Mutations in a nanobody designed against ribosomal protein bL21

The target is bL21, a protein of the bacterial large ribosomal subunit. The site is a surface made mostly of β-strands, with adjoining loops. All structures and binding outcomes here are computed, and none has been measured experimentally.

Target sequence: MYAILNIGGKSYKISKDSEILVDLREAKEGEKLSFNTVTLFRDEKEIIVGTPYVDKIKVDAKVVDPLVKGEKQTVFKYKSKTNYRVKTGHRQKFTLIKITDIKAAKATAAAE

Starting nanobody: QVQLQESGGGLVQPGGSLRLSCSASGSDFSIYSMGWYRQALGKQRELVANIFSDGLTAYIDSVKGRFTISRDNAKNMVYLQMNSLKPEDTAVYFCNAIDESYDYLSPDDFYWGQGTQVTVSS

This is the structural model for those sequences.
């Protein structure tokens, strides 16, 4: 099972228990988040495409670290190089969240 | 670097056909999920069709039976055959690729072409 999740106009490939770096957001450690912005969902039984979002799918997450500063070396395992230039600063800031659940309805129920 | 180049767009009458091609370079794309997205003027980019590394396909309902996605891994090519075209299919079409061998991908790991215009009008 995996999903394509859109957060803040950016797409991520995620699975349950994925820890993902999203753009910095106001959040507290342990805070629960919920997203309904899944554009593609696939498991062993079905594939569901959103137009733009798959309405029957909800992604739950938990804030692990509200502030993480990005370095190129720390992301070499799961991302391409980041080309980035900031006039007032040059460090990317992120919020680390953990995907705790991807709740999917059955395909026949989603077709309602 | 992974690079994607689309071709095959153009002007066509309603009911006509076009075949879009996407040439991929810079990697072995047999393990990639490849897709076609479209963006109409003033609208959000939307997924139209996707072909996974295992060959399974997915389509939005509005194109099922009219559009066919396929791939040729030996040539690093992905195609979108578009039949029975309608004015609502008018958009810029973008090729997309993501590497399925990773459990997690950030936005920088989503690769995009520059787009090809498809216009369906009488």
């Amino acid at each position: 099972m995996y999903a394509i999740l859109n957060i803040g106009g950016k797409s991520y490939k995620i699975s349950k228990d994925s820890e993902i770096l999203v753009d910095l957001r106001e959040a507290k450690e342990g805070e629960k988040l919920s997203f309904n912005t899944v554009t593609l969902f696939r498991d062993e039984k079905e594939i569901i495409v959103g137009t733009p979002y798959v309405d029957k799918i909800k992604v739950d997450a938990k804030v692990v670290d509200p502030l993480v500063k990005g370095e190129k070396q720390t992301v070499f395992k799961y991302k391409s190089k980041t080309n980035y230039r900031v006039k007032t600063g040059h460090r990317q800031k992120f919020t680390l969240i953990k995907i705790t659940d991807i709740k999917a309805a059955k395909a026949t129920a989603a077709a309602e | 670097q992974v690079q994607l180049q689309e071709s095959g767009g153009g002007l066509v009458q309603p009911g006509g056909s076009l075949r879009l091609s996407c040439s991929a370079s810079g990697s072995d794309f047999s393990i990639y999920s490849m897709g076609w997205y479209r963006q109409a003027l003033g609208k959000q980019r939307e997924l139209v069709a996707n072909i996974f590394s295992d060959g399974l396909t997915a389509y939005i309902d509005s194109v099922k039976g009219r559009f066919t996605i396929s791939r040729d891994n030996a040539k690093n090519m992905v195609y979108l055959q578009m039949n029975s075209l309608k004015p609502e299919d008018t958009a810029v079409y973008f090729c997309n690729a993501i590497d399925e061998s990773y459990d997690y991908l950030s936005p920088d790991d989503f690769y995009w072409g520059q787009g090809t215009q498809v216009t369906v009008s009488s």

Numbering is sequential along each chain, not by an antibody scheme. Initially, the binder's CDR2 and nearby framework lie against target Tyr2 and the stretch from Leu40 to Thr51, while CDR3 runs along target Lys10 to Lys13. Each trial mutates the best design so far, the incumbent, and is compared with it.

Trial 1 changes Phe52 to Tyr and Leu56 to Val in CDR2, and the predicted hold on the target loosens greatly. Phe52 rests against target Tyr2, Leu40, Arg42 and Ile47, and Leu56 against Ile47. The variant cannot be placed reliably on the target, so the effects of the added hydroxyl and the shorter side chain remain unresolved.

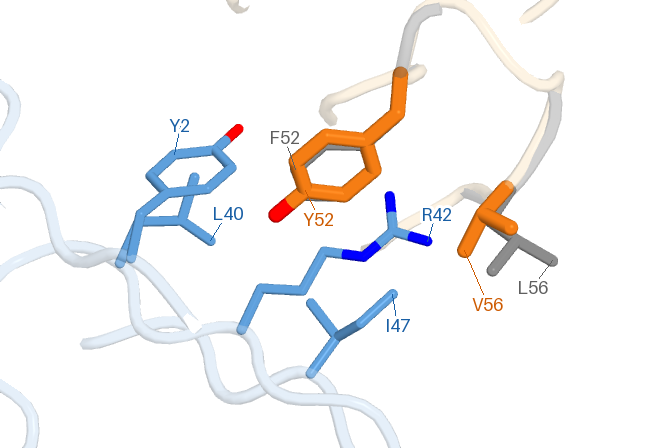
Binder Phe52 to Tyr and Leu56 to Val, overlaid on the earlier pose near target Tyr2, Leu40, Arg42 and Ile47, with old side chains gray, new ones orange and target residues blue. In every panel, a dashed line is a polar contact in that particular model; the text goes by what most predictions agree on, which may be fewer bonds.

Trial 2 changes Tyr102 to Lys and Tyr104 to Glu in CDR3, which seems favorable to predicted binding. Position 102 keeps its backbone hydrogen bond to target Lys13. Position 104 trades packing on target Ile20 for contact and a hydrogen bond with Ser18. Binder Asp99 and Glu100 gain backbone hydrogen bonds to Lys13, and Glu100 also bonds to target Tyr2. The loop may be better seated, though neither mutation can be credited alone. Both are carried forward.

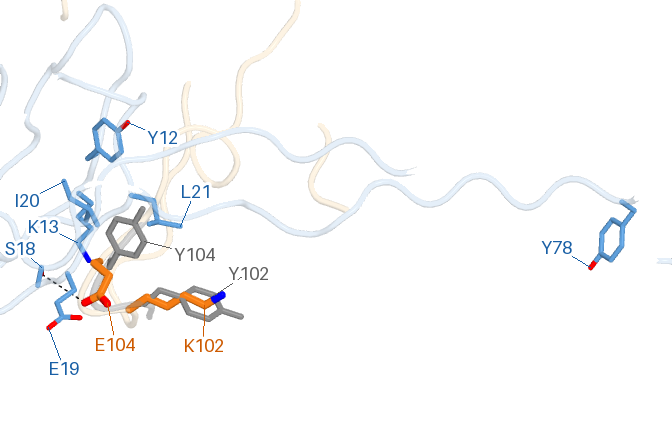
Binder Tyr102 to Lys and Tyr104 to Glu, near target Tyr12, Lys13, Ser18 and Ile20.

In trial 3, Phe52 to Tyr with Ser101 to Gly sharply diminishes predicted affinity. Phe52 now lies on target Leu40, Arg42 and Ile47, whereas Ser101 in CDR3 has no lasting target contact. No dependable binding arrangement emerges for the variant.

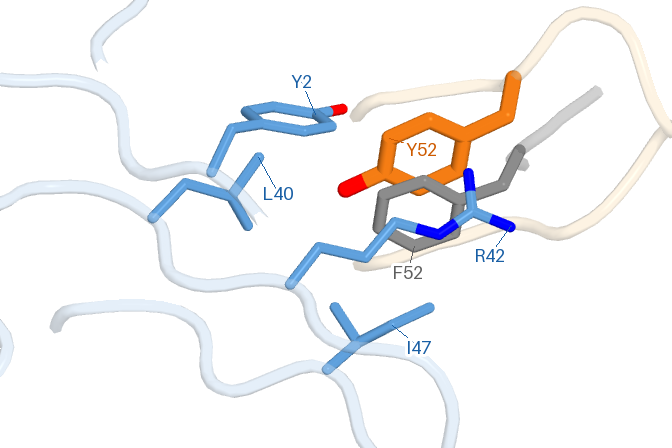
Binder Phe52 to Tyr, near target Tyr2, Leu40, Arg42 and Ile47.

Trial 4 changes Phe52 to Tyr alone, and the complex is predicted to form far less readily. Placement is again uncertain, so this mutation could by itself explain trials 1 and 3. The hydroxyl may fit poorly beside nonpolar target Leu40 and Ile47.

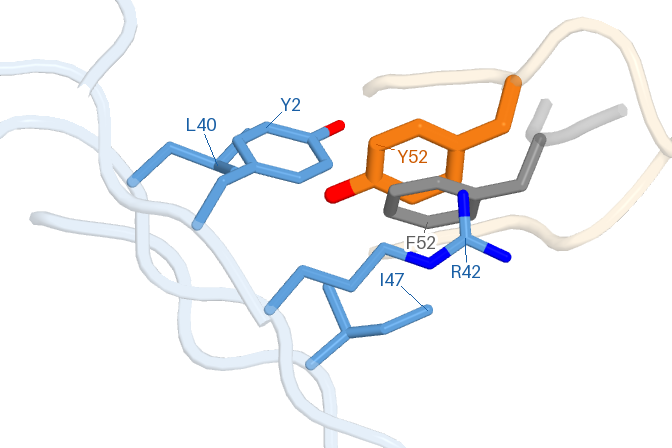
The single binder mutation Phe52 to Tyr, with target Tyr2, Leu40, Arg42 and Ile47.

With Phe52 to Leu in trial 5, the modelled hold becomes much looser, and no reliable complex replaces the ring's contacts. Leucine is nonpolar too, so greasiness alone is apparently insufficient. Its branched shape may suit this patch less than a flat ring does.

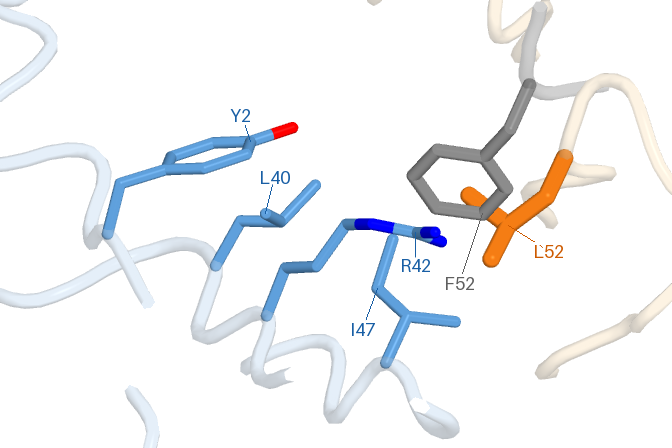
Binder Phe52 to Leu, beside target Tyr2, Leu40, Arg42 and Ile47.

Trial 6 changes Asp103 to Leu and Phe110 to Ala in CDR3, a pair predicted to be strongly unfavorable. In the incumbent, Asp103 makes a backbone hydrogen bond to target Ser15, and Phe110 sits against target Ile4, Ser11, Tyr12 and Lys13. The variant's position is uncertain. Removing so well packed a ring is a plausible cause, but is not tested separately.

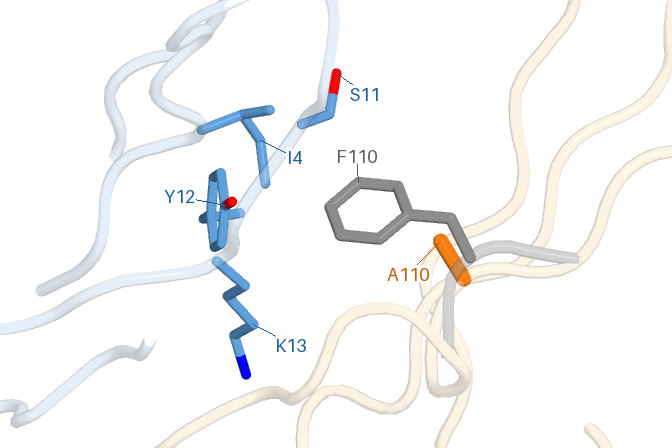
Binder Phe110 to Ala, overlaid on the earlier pose with target Ile4, Ser11, Tyr12 and Lys13.

In trial 7, Phe52 to Gly with Asp103 to Pro enhances computed affinity. Gly52 only grazes target Arg42 and Ile47, but its neighbors compensate: binder Asn50 meets target Leu40, and binder Leu56 gains Arg42 and Glu46. Pro103 retains the backbone bond to target Ser15. Removing the side chain may let CDR2 settle in a way that Tyr and Leu do not, and proline may stiffen CDR3. Their shares are unknown, and both enter the incumbent.

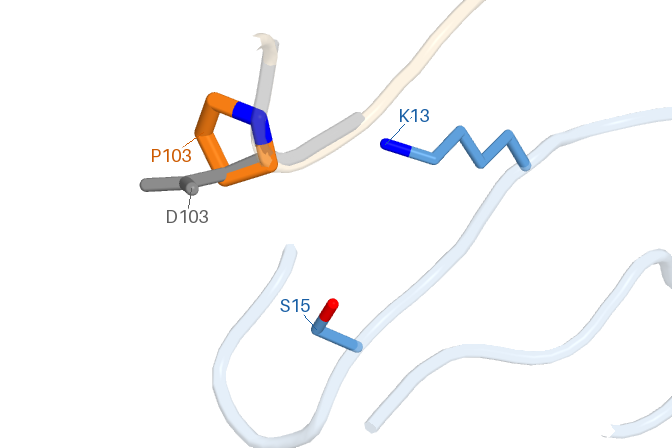
Binder Asp103 to Pro, near target Lys13 and Ser15.

Upon changing Ala58 to Leu and Leu105 to Gln in trial 8, the complex is expected to form much less readily. Ala58 in CDR2 touches target Ile47, while Leu105 in CDR3 leans on target Lys13 and pairs with it backbone to backbone. The variant has no trustworthy placement. Crowding at 58 or lost nonpolar packing at 105 could be responsible.

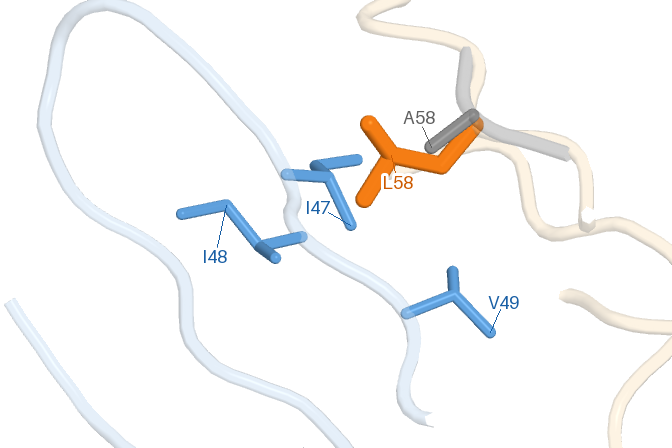
Binder Ala58 to Leu, overlaid on the earlier pose beside target Ile47, Ile48 and Val49.

With Pro103 to His and Phe110 to Trp in trial 9, the predicted hold weakens greatly. His103 keeps the bond to target Ser15 and adds hydrogen bonds to Ser18 and the Lys16 backbone. Trp110 retains target Ile4, Ser11 and Tyr12 but loses Lys13. Binder Ile98 picks up Lys13 and Ala58 gains target Val49, while Leu56 leaves Arg42. The extra contacts do not translate into a gain, perhaps because the larger ring shifts the interface or the loop misses its proline.

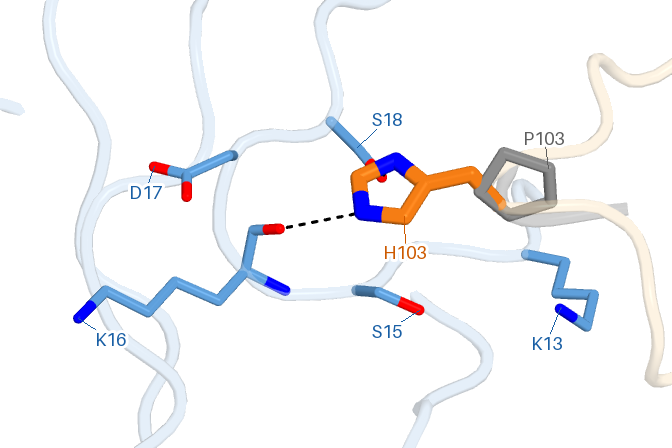
Binder Pro103 to His, with target Lys13 and Ser15 through Ser18.

Trial 10 changes Glu104 to Pro, which appears highly unfavorable to predicted binding. Glu104 contacts and hydrogen-bonds to target Ser18, whereas the variant cannot be positioned with confidence. Since the starting design binds in the model with Tyr here, backbone restriction from consecutive prolines may matter more than the lost carboxylate.

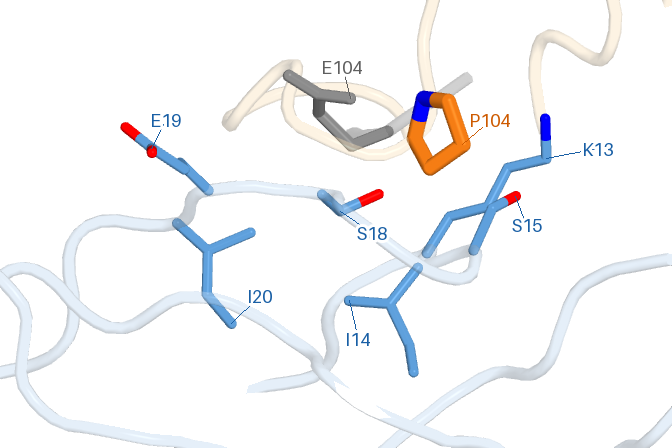
Binder Glu104 to Pro, overlaid on the earlier pose near target Lys13, Ser15, Ser18 and Ile20.

In trial 11, Thr57 to Phe in CDR2 leaves predicted affinity about intact. Either side chain only brushes target Ile47, so the ring seems to find little to bury, although binder Ala58 gains target Val49. The incumbent keeps Thr57.

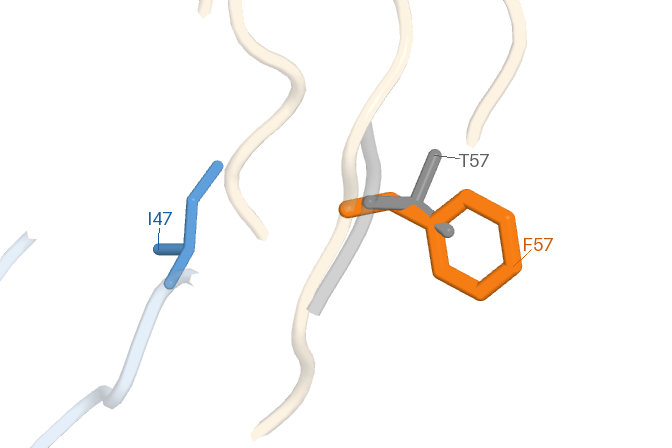
Binder Thr57 to Phe, beside target Ile47.

Upon changing Asp99 to Tyr and Pro107 to Tyr in trial 12, the modelled complex forms far less readily. In the incumbent's CDR3, Asp99 makes a backbone bond to target Lys13, and Pro107 nestles against target Lys10 and Tyr12. The variant yields no reliable arrangement. Either bulky ring might disturb the loop's fit along this strand.

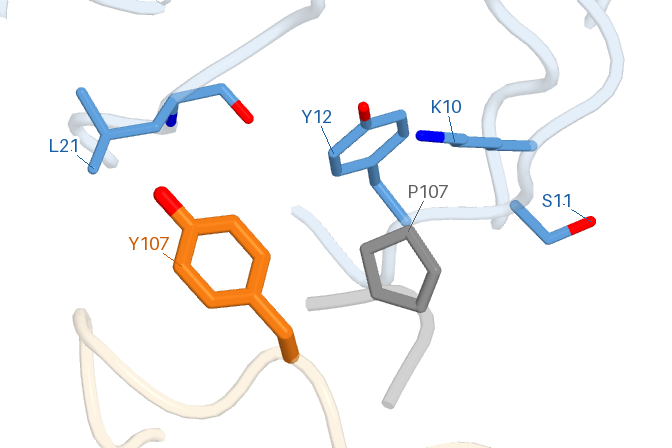
Binder Pro107 to Tyr, overlaid on the earlier pose with target Lys10, Ser11, Tyr12 and Leu21.

With Leu56 to Tyr in trial 13, the computed hold loosens. Tyr56 keeps target Glu46 and Ile47 but exchanges Arg42 for Lys45, and the incumbent's salt bridge between binder Glu100 and Arg42 disappears. Leucine may help hold that arginine in place.

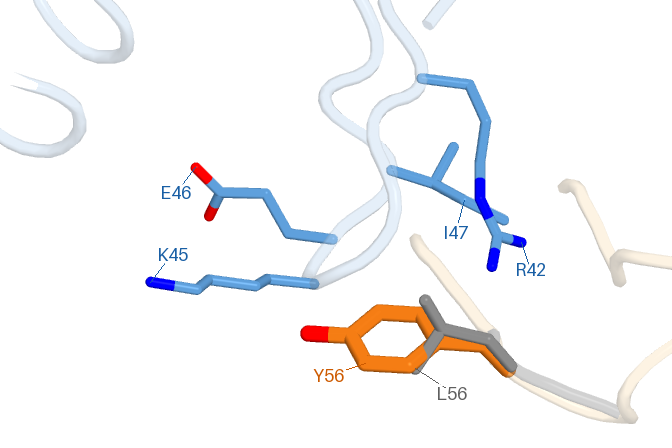
Binder Leu56 to Tyr, near target Arg42, Lys45, Glu46 and Ile47.

Trial 14 changes Phe110 to Tyr, and is predicted to be very unfavorable to binding. Tyr110 hydrogen-bonds to the backbone of target Lys13 and still touches Ser11, but no longer packs against Ile4, Tyr12 or Lys13. The bridge from binder Glu100 to target Arg42 is also lost. Satisfying the hydroxyl seems to cost the ring its seat, and the results with Ala and Trp, though not isolated, also fit a need for phenylalanine.

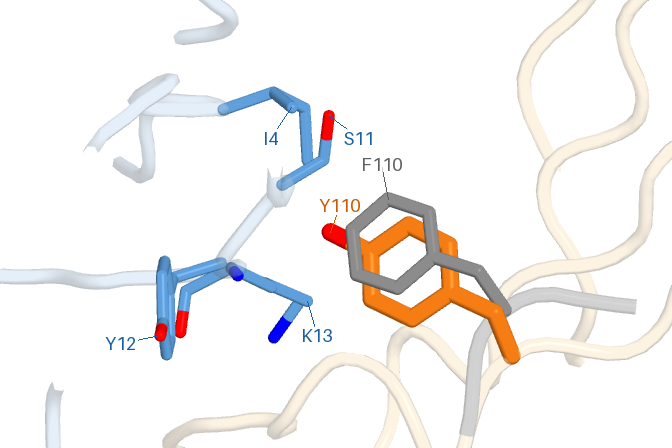
Binder Phe110 to Tyr, with target Ile4, Ser11, Tyr12 and Lys13.

In trial 15, Lys102 to Trp with Pro103 to Gln diminishes expected affinity. The backbone bonds to target Lys13 and Ser15 persist, and Gln103 adds a bond to the backbone of target Lys16. These contacts do not explain the decline, which might reflect a more flexible loop or an exposed tryptophan.

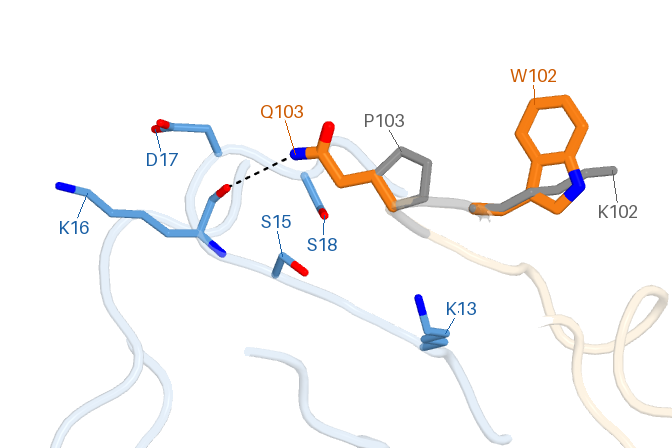
Binder Lys102 to Trp and Pro103 to Gln, near target Lys13 and Ser15 through Ser18.

Upon changing Ser106 to His in CDR3 in trial 16, the complex is predicted to form more readily. Ser106 scarcely reaches target Ser11 and Tyr12. His106 lies against Tyr12, Ile20 and Leu21 and hydrogen-bonds to the Leu21 backbone. A ring offering both packing and a polar partner apparently outweighs the lost bond between binder Glu104 and target Ser18. The mutation is kept.

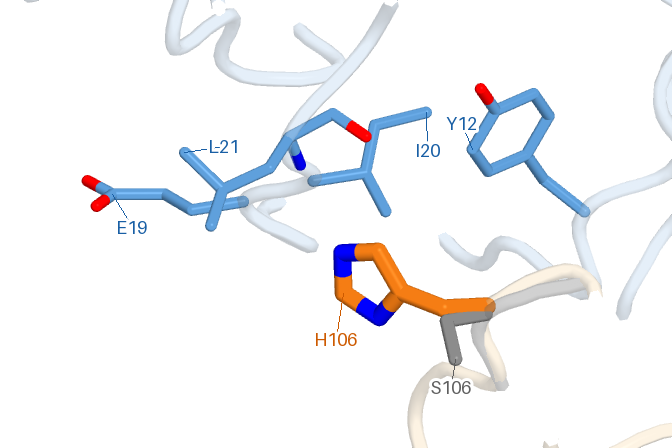
Binder Ser106 to His, with target Tyr12, Glu19, Ile20 and Leu21.

The best design combines Phe52 to Gly, Tyr102 to Lys, Asp103 to Pro, Tyr104 to Glu and Ser106 to His. It is predicted to bind far better than the start, with a confidently modelled interface.

Final nanobody: QVQLQESGGGLVQPGGSLRLSCSASGSDFSIYSMGWYRQALGKQRELVANIGSDGLTAYIDSVKGRFTISRDNAKNMVYLQMNSLKPEDTAVYFCNAIDESKPELHPDDFYWGQGTQVTVSS

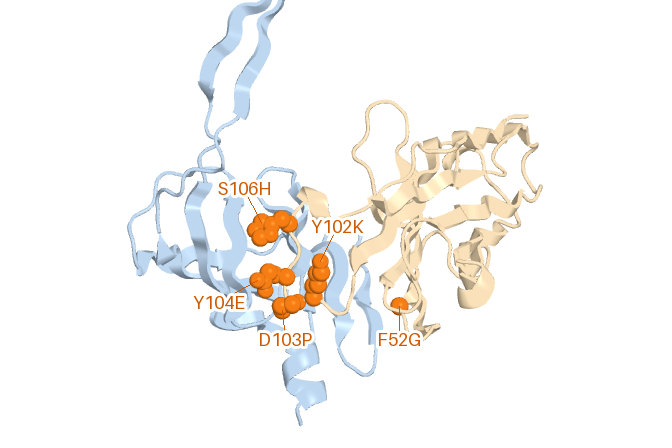
The whole final complex, with the target pale blue, the binder pale orange and side chains differing from the start as orange spheres.

The predictions favor a CDR3 fitted along the target strand that carries Lys13, held by backbone bonds from binder positions 102 and 105. Phe110 supplies an unsubstituted aromatic ring against target Ile4 and Ser11 to Lys13, compact Pro107 meets Lys10 and Tyr12, and His106 reaches Ile20 and Leu21. Lys102 with Glu104, and Gly52 with Pro103, are supported only as pairs. On the neighboring patch, acidic binder residues Asp54 and Glu100 form salt bridges with target Arg42, while nonpolar Leu47, Leu56, Ala58 and Ile60 cover target Leu40, Ile47, Val49 and Thr51.

The predictions disfavor Tyr at binder positions 52, 56 and 110, Leu at 52 and Pro at 104, and show no benefit from Phe at 57. Added hydrogen bonds do not appear to compensate when they displace existing packing.